Biochemist: The target is antibiotic biosynthesis monooxygenase from Gammaproteobacteria: MSVYYLSARIRATDTQRLDETRRKLAELATVTRKEPACHLFSAFEDSQRSGDFILWECWEGKAGLEAHHAYRHTREYLAQELTEVVEITELTALLRKEL

The starting antibody Fv, numbered sequentially along each chain, is: VH: EVQLVESGGGLVQPGGSLRLSCAASGFTMSDYYMNWVRQAPGKGLEWVGEIRGKYRKGTTHYAESVKGRFTISRDDSKNSLYLQMNSLKTEDTAVYYCARYKPFWYAAEDPDANKMPWGQGTTVTVSS VL: DIVMTQTPLSLSVTPGQPASISCKSSQSVNLYYGISFLNWVLQKPGQSPQRLIYEASKRDSGVPDRFSGSGSGTDFTLKISRVEAEDVGVYYCMQSLKGFTFGQGTKLEIK

Predicted structure:
């Protein structure tokens, strides 16, 4: 069973709603961390570019990410169109954590 | 029931102008992206442009072939979509459809929310 | 600019037999892995277009289960497990990630 790492740069679509976007993204991260296939889901705001965020993610394979996109909480967030994707980077871990 | 009805097509000379309308009923148009798609006689479907919903402030995007000549607008209070076509060319001859689009939805919404209705089309002929 | 290429452009099928249409995009149409903004649209003779499949593999309401979509990223397939007379028309793949872009269309006929 392999793990799947990625990061995503996303951008607020409406700077007049930025405080709402911050709150909703934090809520998404909180609920997402409870998913059985989620190993890591952390949201950060770029301190040099207000309204840009980095998501750092680790899933139970690509199937875990597919399940994440099917959850109600994920699709509710996406339907609000508060953010848009700028860049997705797939990652390979340099060190394997022992369990 | 969800319906889209185009109107305003007709015969126009090259260099002329024409304004198409799309009347939406059975849903709240402001929640949706709206698109214009055309089909030249005997040809396939070609995207003309989009106007996004209220959460994206109604921003517009156009196919390169019509950019600078066509303008999409919406009047959500009238549930209506418009296509202003200027500097018309013979290659603009087509049936013009409007189509509703929503990139994301979830099951708690209206069961019709994800449907992608199309209008019946209105014919534009650009000919001297 | 995203280009959509369909194969074949024409298909003649005996009723009850399967059909398969391929669609390739010049760029990935995925927003994330697992969300492909790839749609299949049917235009029956004399009718307006109607969408059959969204997100590469999800059937629109009312679409028979003999229609199935698959693929991700740049390579997509529409399959009809048992073609019926009512399935005749032109099938288009359509990306919806950046505006709409249609393939050339595949005309399906009954022989």
């Amino acid at each position: 069973m392999s793990v799947y790492y990625l990061s995503a740069r996303i951008r607020a679509t409406d700077t007049q709603r930025l405080d709402e976007t911050r709150r909703k993204l934090a809520e998404l991260a909180t609920v997402t961390r409870k998913e059985p296939a989620c190993h890591l889901f952390s949201a950060f705001e770029d301190s040099q570019r207000s309204g840009d965020f980095i998501l750092w993610e680790c899933w139970e394979g690509k199937a875990g990410l597919e399940a994440h996109h099917a959850y109600r909480h994920t699709r509710e967030y996406l339907a609000q169109e508060l953010t848009e994707v700028v860049e997705i980077t797939e990652l390979t871990a340099l060190l394997r954590k022992e369990l | 029931e969800v319906q889209l009805v185009e109107s305003g097509g007709g015969l126009v000379q090259p260099g002329g102008s024409l304004r198409l309308s799309c009347a939406a009923s059975g849903f709240t148009m402001s929640d949706y992206y709206m698109n214009w798609v055309r089909q030249a006689p005997g040809k396939g479907l070609e995207w003309v442009g989009e106007i996004r919903g209220k959460y994206r402030k109604g921003t517009t995007h156009y196919a390169e072939s019509v950019k600078g000549r066509f303008t999409i607008s919406r009047d959500d209070s009238k549930n209506s979509l418009y296509l202003q076509m200027n500097s018309l060319k013979t290659e603009d001859t087509a049936v013009y459809y409007c189509a509703r689009y929503k990139p994301f939805w979830y099951a708690a919404e209206d069961p019709d929310a994800n449907k992608m209705p199309w209008g019946q089309g209105t014919t534009v002929t650009v000919s001297s | 600019d995203i280009v959509m290429t369909q194969t074949p452009l024409s298909l003649s099928v005996t009723p009850g037999q399967p059909a398969s249409i391929s669609c390739k995009s010049s760029q990935s149409v995925n927003l994330y892995y697992g969300i492909s903004f790839l749609n299949w649209v049917l235009q029956k003779p004399g009718q307006s277009p109607q969408r059959l499949i969204y997100e590469a593999s999800k059937r629109d309401s009312g679409v028979p289960d003999r229609f199935s979509g698959s693929g991700s990223g740049t390579d997509f397939t529409l399959k009809i497990s048992r073609v019926e007379a009512e399935d005749v028309g032109v099938y288009y793949c359509m990306q919806s990630l950046k505006g709409f872009t249609f393939g050339q269309g595949t005309k399906l006929e009954i022989k």

Structural biologist: The structures and binding effects, however plausible, are all computed rather than measured.

Biochemist: What does H:A107P do to target engagement?

Structural biologist: It probably weakens it. H:Ala107, in heavy-chain loop CDR-H3, has no steady target contact, and the proline variant has no reliable bound model, so contacts don't explain the loss.

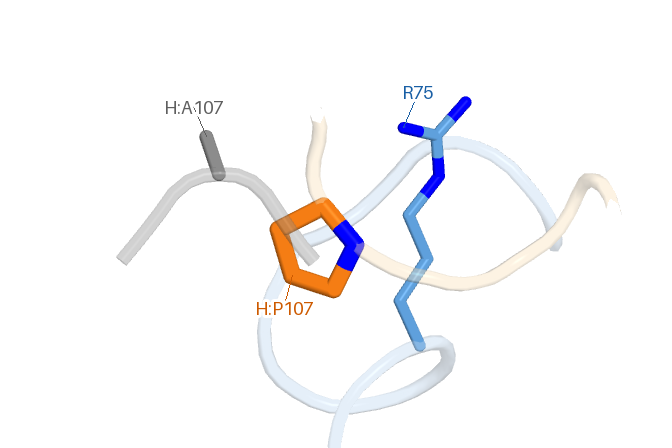
H:A107P is shown with the old side chain gray, the new one orange and target Arg75 blue. Dashes in these pictures mark polar contacts in a single prediction; the text goes by what most predictions agree on, which may be fewer bonds.

Biochemist: Does H:Y106V weaken or strengthen the grip?

Structural biologist: It is predicted to weaken it. H:Tyr106 in CDR-H3 lies against the target's helical Arg72, Arg75 and Glu76 (target residues carry no prefix). Valine may cover that surface poorly, though its placement is uncertain.

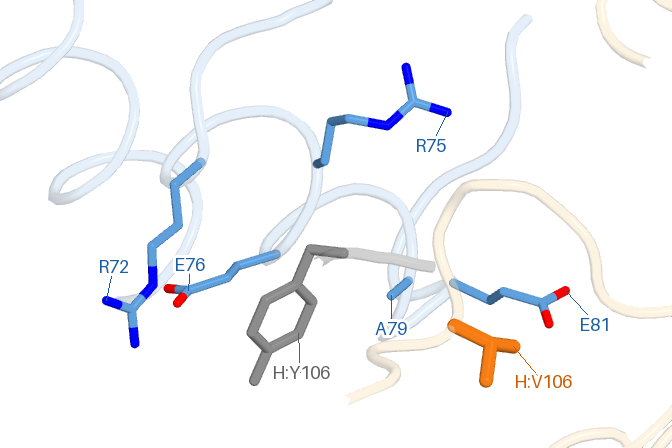
H:Y106V is laid onto the parent's pose beside target Arg72, Arg75 and Glu76.

Biochemist: Classify H:Y106L as affinity-enhancing, affinity-reducing or neutral.

Structural biologist: Affinity-reducing, as computed. Leucine is longer than valine but also yields no dependable pose. Hydrophobicity alone apparently can't replace tyrosine against those three charged residues.

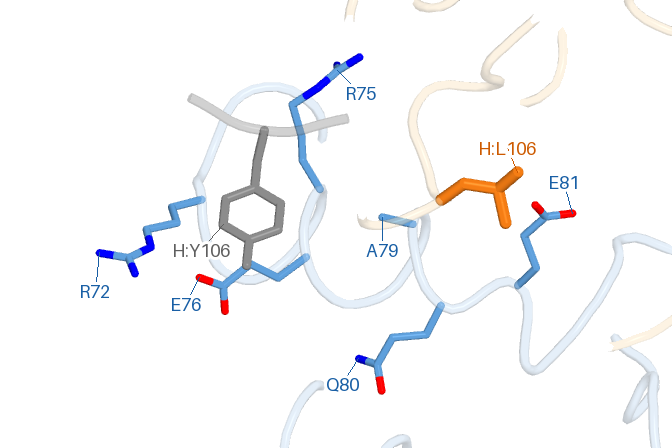
H:Y106L is overlaid on the parent's pose near target Arg72, Arg75 and Glu76.

Biochemist: Is H:F104Y + H:Y106E worth pursuing?

Structural biologist: No, predicted binding is worse. H:Phe104 in CDR-H3 rests on Leu78 and Ala79. The pair adds a hydroxyl by that nonpolar patch and replaces the H:Tyr106 ring with an acid. The binding geometry is unresolved, and either swap could be responsible.

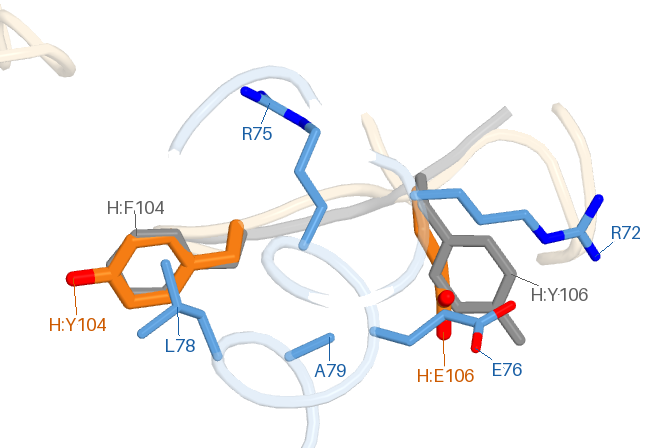
H:F104Y + H:Y106E appears with target Arg72, Arg75, Glu76, Leu78 and Ala79.

Biochemist: How's binding affected by H:P103L + L:G34T?

Structural biologist: Positively, by prediction, so this becomes the parent sequence for further swaps. H:Leu103 in CDR-H3 only grazes Glu81, as proline does. In light-chain loop CDR-L1, L:Gly34 hardly reaches Glu66, whereas L:Thr34 sits against Leu65 and Glu66 and hydrogen-bonds to His69. Neighboring L:Tyr33 trades contacts with Lys62 and His69 for Ile88, and H:Tyr106 gains Ala79. Threonine's methyl and hydroxyl seem suited to this mixed surface, but neither swap is tested alone.

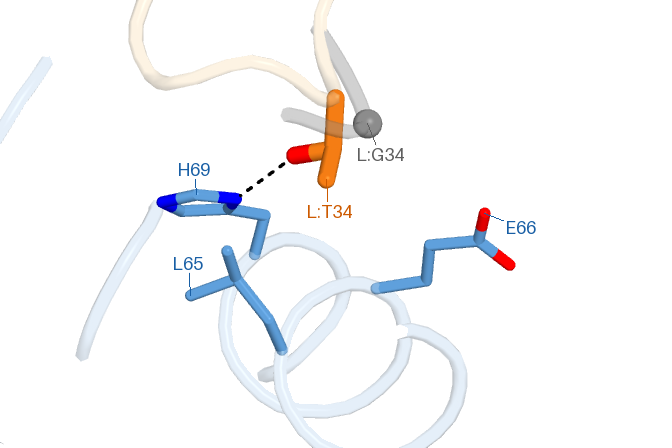
L:G34T is shown with target Leu65, Glu66 and His69.

Biochemist: Predict the consequence of H:R56K for engagement.

Structural biologist: Probably much weaker engagement. H:Arg56 in CDR-H2 touches Thr13 and forms salt bridges with Glu81 and Glu84. Lysine keeps the charge but gives no trustworthy pose, suggesting that arginine's broad guanidinium group is needed to span both acids.

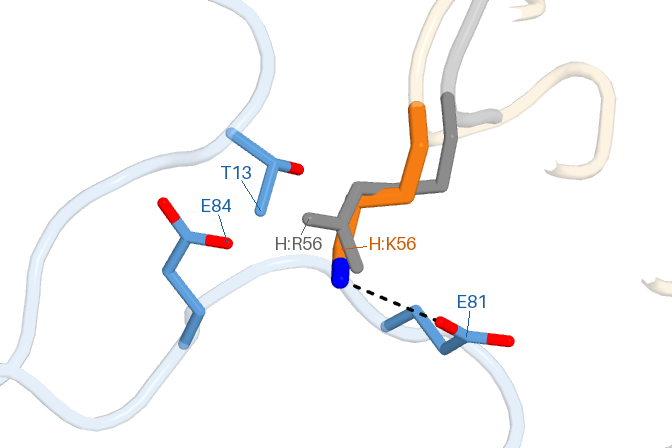
H:R56K appears beside target Thr13, Glu81 and Glu84.

Biochemist: Does L:I35R loosen or tighten the grip?

Structural biologist: It loosens the modelled grip greatly. L:Ile35 in CDR-L1 leans on His69, and with arginine the complex can't be placed reliably. A long, charged side chain may fit this compact contact poorly.

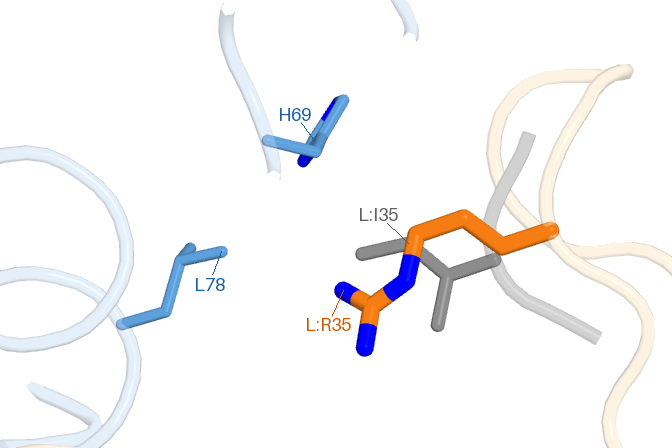
L:I35R is drawn with target His69 and Leu78.

Biochemist: How would you classify H:F104I + H:Y106D?

Structural biologist: As strongly affinity-reducing, by prediction. It removes the H:Phe104 ring from Leu78 and the H:Tyr106 ring from Arg75, Glu76 and Ala79. Aspartate might also repel Glu76, but no clear pose emerges, and the two effects can't be separated.

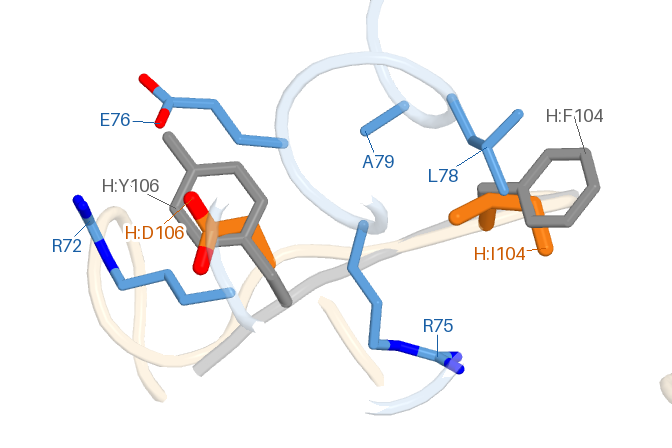
H:F104I + H:Y106D is shown near target Arg75, Glu76, Leu78 and Ala79.

Biochemist: Is L:Y32L worth pursuing?

Structural biologist: Not for binding, which is predicted to be about the same, so the parent sequence keeps tyrosine. L:Tyr32 in CDR-L1 contacts His69, Leu78, Val85 and Ile88. Leucine retains the first two, while L:Thr34 adds packing against His69, perhaps compensating.

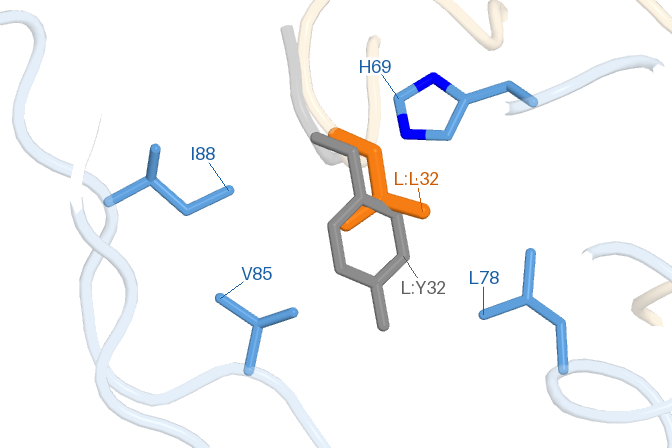
L:Y32L appears among target His69, Leu78, Val85 and Ile88.

Biochemist: How's binding affected by H:F104T?

Structural biologist: Very negatively, in the calculations. H:Phe104 covers Leu78, and small, polar threonine is presumably a poor partner for that leucine. The variant has no convincing bound arrangement.

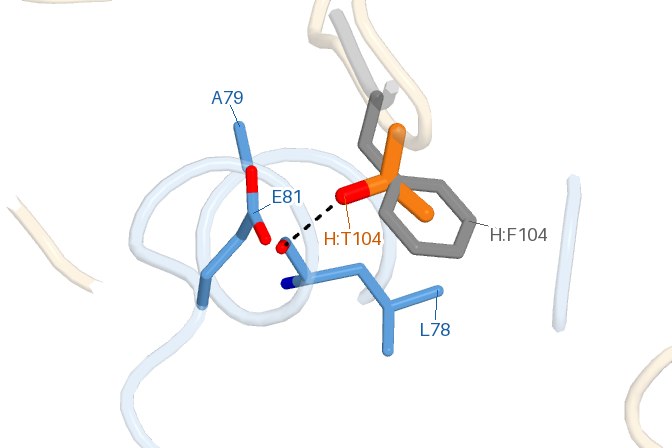
H:F104T is drawn with target Leu78, Ala79 and Glu81.

Biochemist: What do you expect of H:R56N?

Structural biologist: Probably much weaker engagement. Asparagine has neither the charge nor the reach that H:Arg56 brings to Glu81 and Glu84. Its pose is uncertain, but together with lysine it suggests that both charge and shape matter.

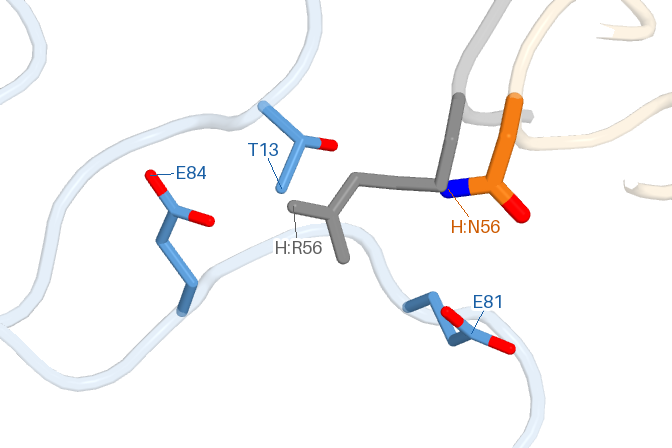
H:R56N is shown with target Thr13, Glu81 and Glu84.

Biochemist: On the current parent sequence, does H:A107P weaken or strengthen the grip?

Structural biologist: It strengthens the predicted grip and is carried forward. H:Ala107 only brushes Arg72, whereas H:Pro107 nestles against Arg72 and Arg75, with a backbone hydrogen bond to Arg72. Proline may hold the loop in a useful shape. Since the same swap hurts the starting sequence, its benefit appears to depend on H:Leu103, L:Thr34 or both.

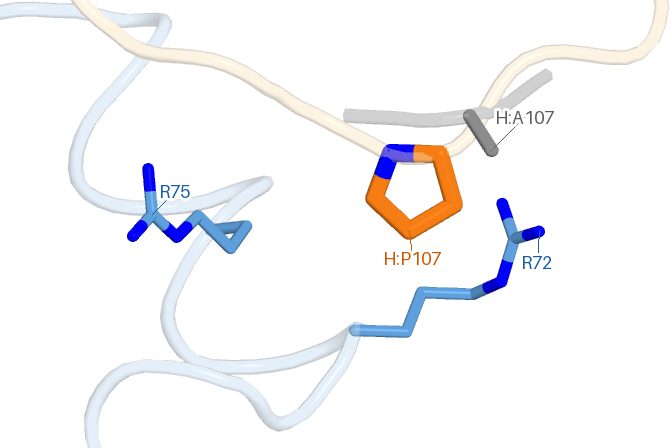
H:A107P appears beside target Arg72 and Arg75.

Biochemist: Classify the effect of H:F104V on affinity.

Structural biologist: Affinity-reducing, as modelled. Valine keeps the Leu78 contact and adds Arg75, but H:Pro107 loses its packing against Arg72. A small branched side chain may support this loop less well than a ring.

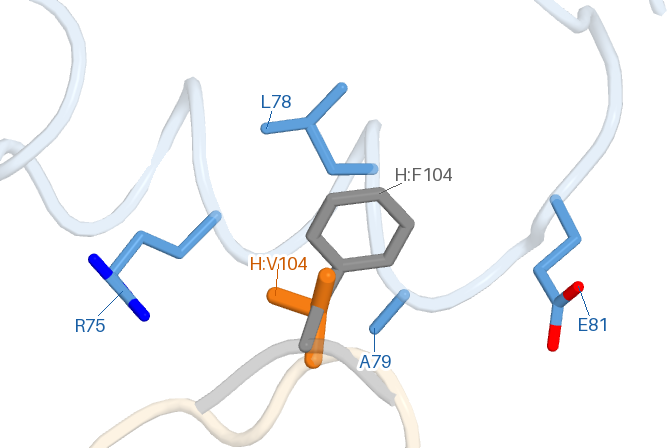
H:F104V is drawn near target Arg75 and Leu78.

Biochemist: Is L:L31Y worth pursuing?

Structural biologist: Yes, it is expected to bind better and joins the parent sequence. L:Leu31 in CDR-L1 touches Val85, while the longer tyrosine also reaches Leu78. L:Tyr32 gives up Leu78 and gains Leu6 and Ala8, and H:Phe104 picks up Ala79. This wider nonpolar coverage plausibly outweighs losing the H:Pro107 packing against Arg72 and the L:Tyr33 hydrogen bond to the Ile88 backbone.

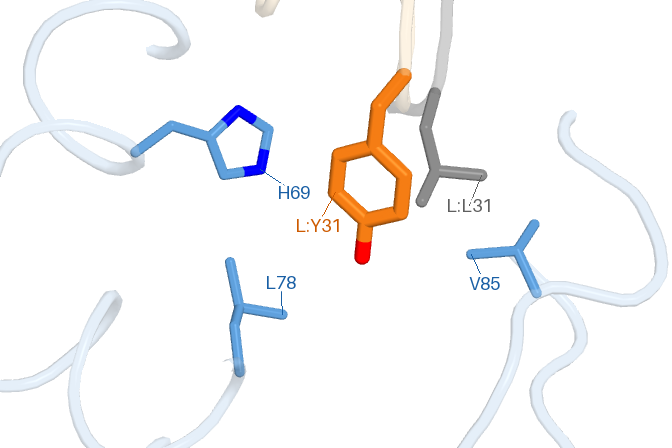
L:L31Y is shown with target His69, Leu78 and Val85.

Biochemist: How does binding respond to H:Y106H + L:Y32T?

Structural biologist: Very negatively, by prediction. L:Tyr32 now sits among Leu6, Ala8, Leu65, His69, Val85 and Ile88 and hydrogen-bonds to Glu57. Threonine keeps only His69 and Ile88. H:His106 holds Arg75 and Glu76 but lets go of Arg72 and Ala79. Underfilling the L:Tyr32 pocket is a plausible cause, though both swaps shed contacts.

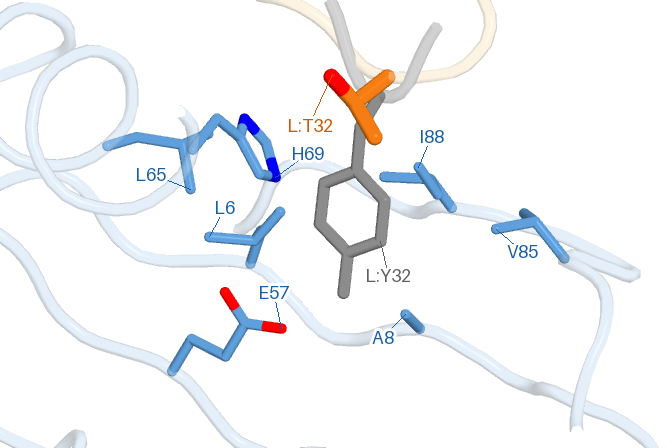
L:Y32T appears among target Leu6, Ala8, Glu57, His69, Val85 and Ile88.

Biochemist: Predict what L:Y31V does to engagement.

Structural biologist: It probably weakens it. Valine retains Val85 but misses Leu78. Elsewhere, contacts with Leu6, Glu76 and Ala79 drop away, although CDR-H3 gains some with Arg72 and Arg75. As with leucine, shorter reach seems to be the drawback.

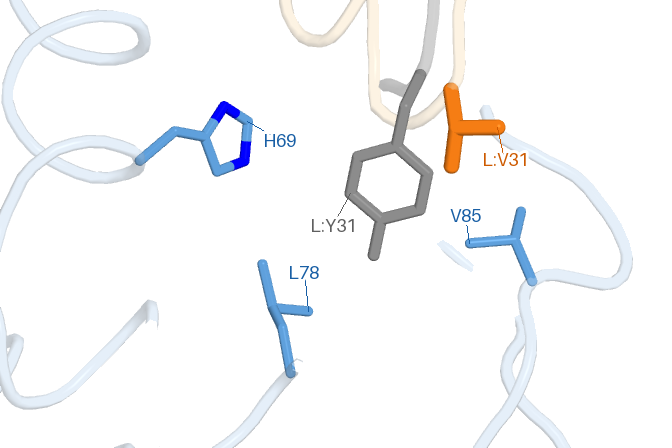
L:Y31V is drawn beside target His69, Leu78 and Val85.

Biochemist: Does L:Y32E weaken or strengthen the hold?

Structural biologist: It weakens the computed hold greatly. Glutamate still touches Val85 and Ile88 and hydrogen-bonds to His69, but it puts a negative charge beside Glu57, tyrosine's hydrogen-bond partner. Repulsion could explain why it fares badly when uncharged leucine is tolerated in an earlier parent sequence.

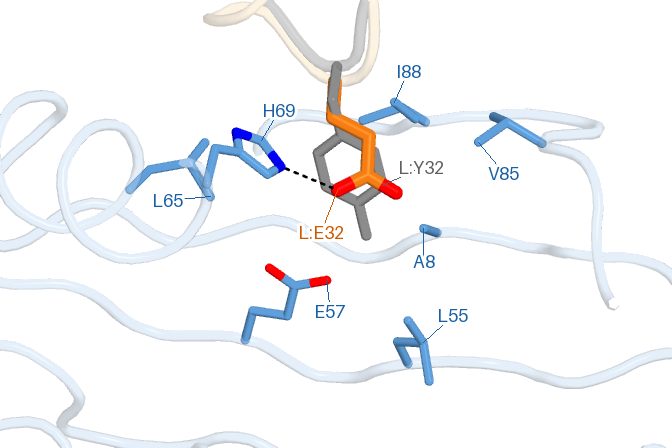
L:Y32E is shown with target Glu57, His69, Val85 and Ile88.

Biochemist: Is H:Y106S + L:Y33V affinity-enhancing, affinity-reducing or neutral?

Structural biologist: Strongly affinity-enhancing, by prediction, and both swaps are kept. In CDR-L1, L:Tyr33 contacts Ile88 and Glu90 and makes a backbone hydrogen bond to Lys62, whereas valine tucks against Lys62 and Leu65. H:Ser106 merely skims the helix that tyrosine covers, but H:Pro107 gains packing against Arg72 and Arg75, and H:Leu103 against Glu81. L:Tyr31 loses Leu78, and L:Tyr32 loses Leu65. Serine may let its neighbors settle closer, and valine may suit Leu65, but neither can be credited alone.

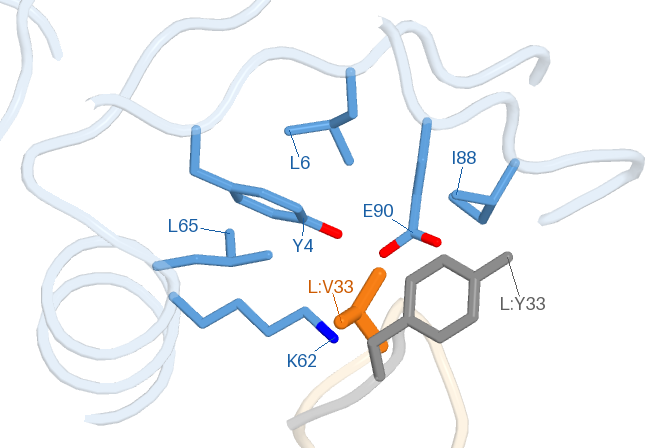
L:Y33V appears with target Lys62, Leu65, Ile88 and Glu90.

Biochemist: Which variant ranks highest overall?

Structural biologist: The one carrying H:P103L + H:Y106S + H:A107P + L:L31Y + L:Y33V + L:G34T. It is predicted to bind far better than the start, with a confidently modelled interface. Its sequence is: VH: EVQLVESGGGLVQPGGSLRLSCAASGFTMSDYYMNWVRQAPGKGLEWVGEIRGKYRKGTTHYAESVKGRFTISRDDSKNSLYLQMNSLKTEDTAVYYCARYKLFWSPAEDPDANKMPWGQGTTVTVSS VL: DIVMTQTPLSLSVTPGQPASISCKSSQSVNYYVTISFLNWVLQKPGQSPQRLIYEASKRDSGVPDRFSGSGSGTDFTLKISRVEAEDVGVYYCMQSLKGFTFGQGTKLEIK

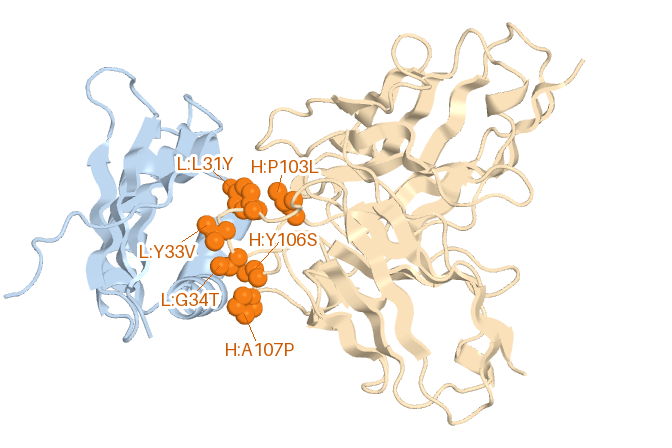
The whole final complex shows the target pale blue, the binder pale orange and side chains that differ from the start as orange spheres.

Biochemist: What does this target want from a binder?

Structural biologist: The predictions favor arginine at H:56, bridging Glu81 and Glu84, over lysine or asparagine. Nearby, H:Tyr33 hydrogen-bonds to Glu81 and H:Lys57 pairs with Asp14, though no variant tests them. In CDR-H3, they favor phenylalanine at H:104 against Leu78 and, once H:Leu103 and L:Thr34 are present, proline at H:107 against Arg72 and Arg75.

In CDR-L1, they favor tyrosine at L:31 over Val85, a large uncharged residue at L:32, and isoleucine at L:35 against His69. Threonine at L:34 and valine at L:33 fit around Leu65, although each comes from a paired swap. Serine at H:106 is supported only alongside that valine, while valine or leucine at H:106 hurts the starting sequence.

They disfavor an acid at L:32 beside Glu57, arginine at L:35 and small branched side chains at H:104.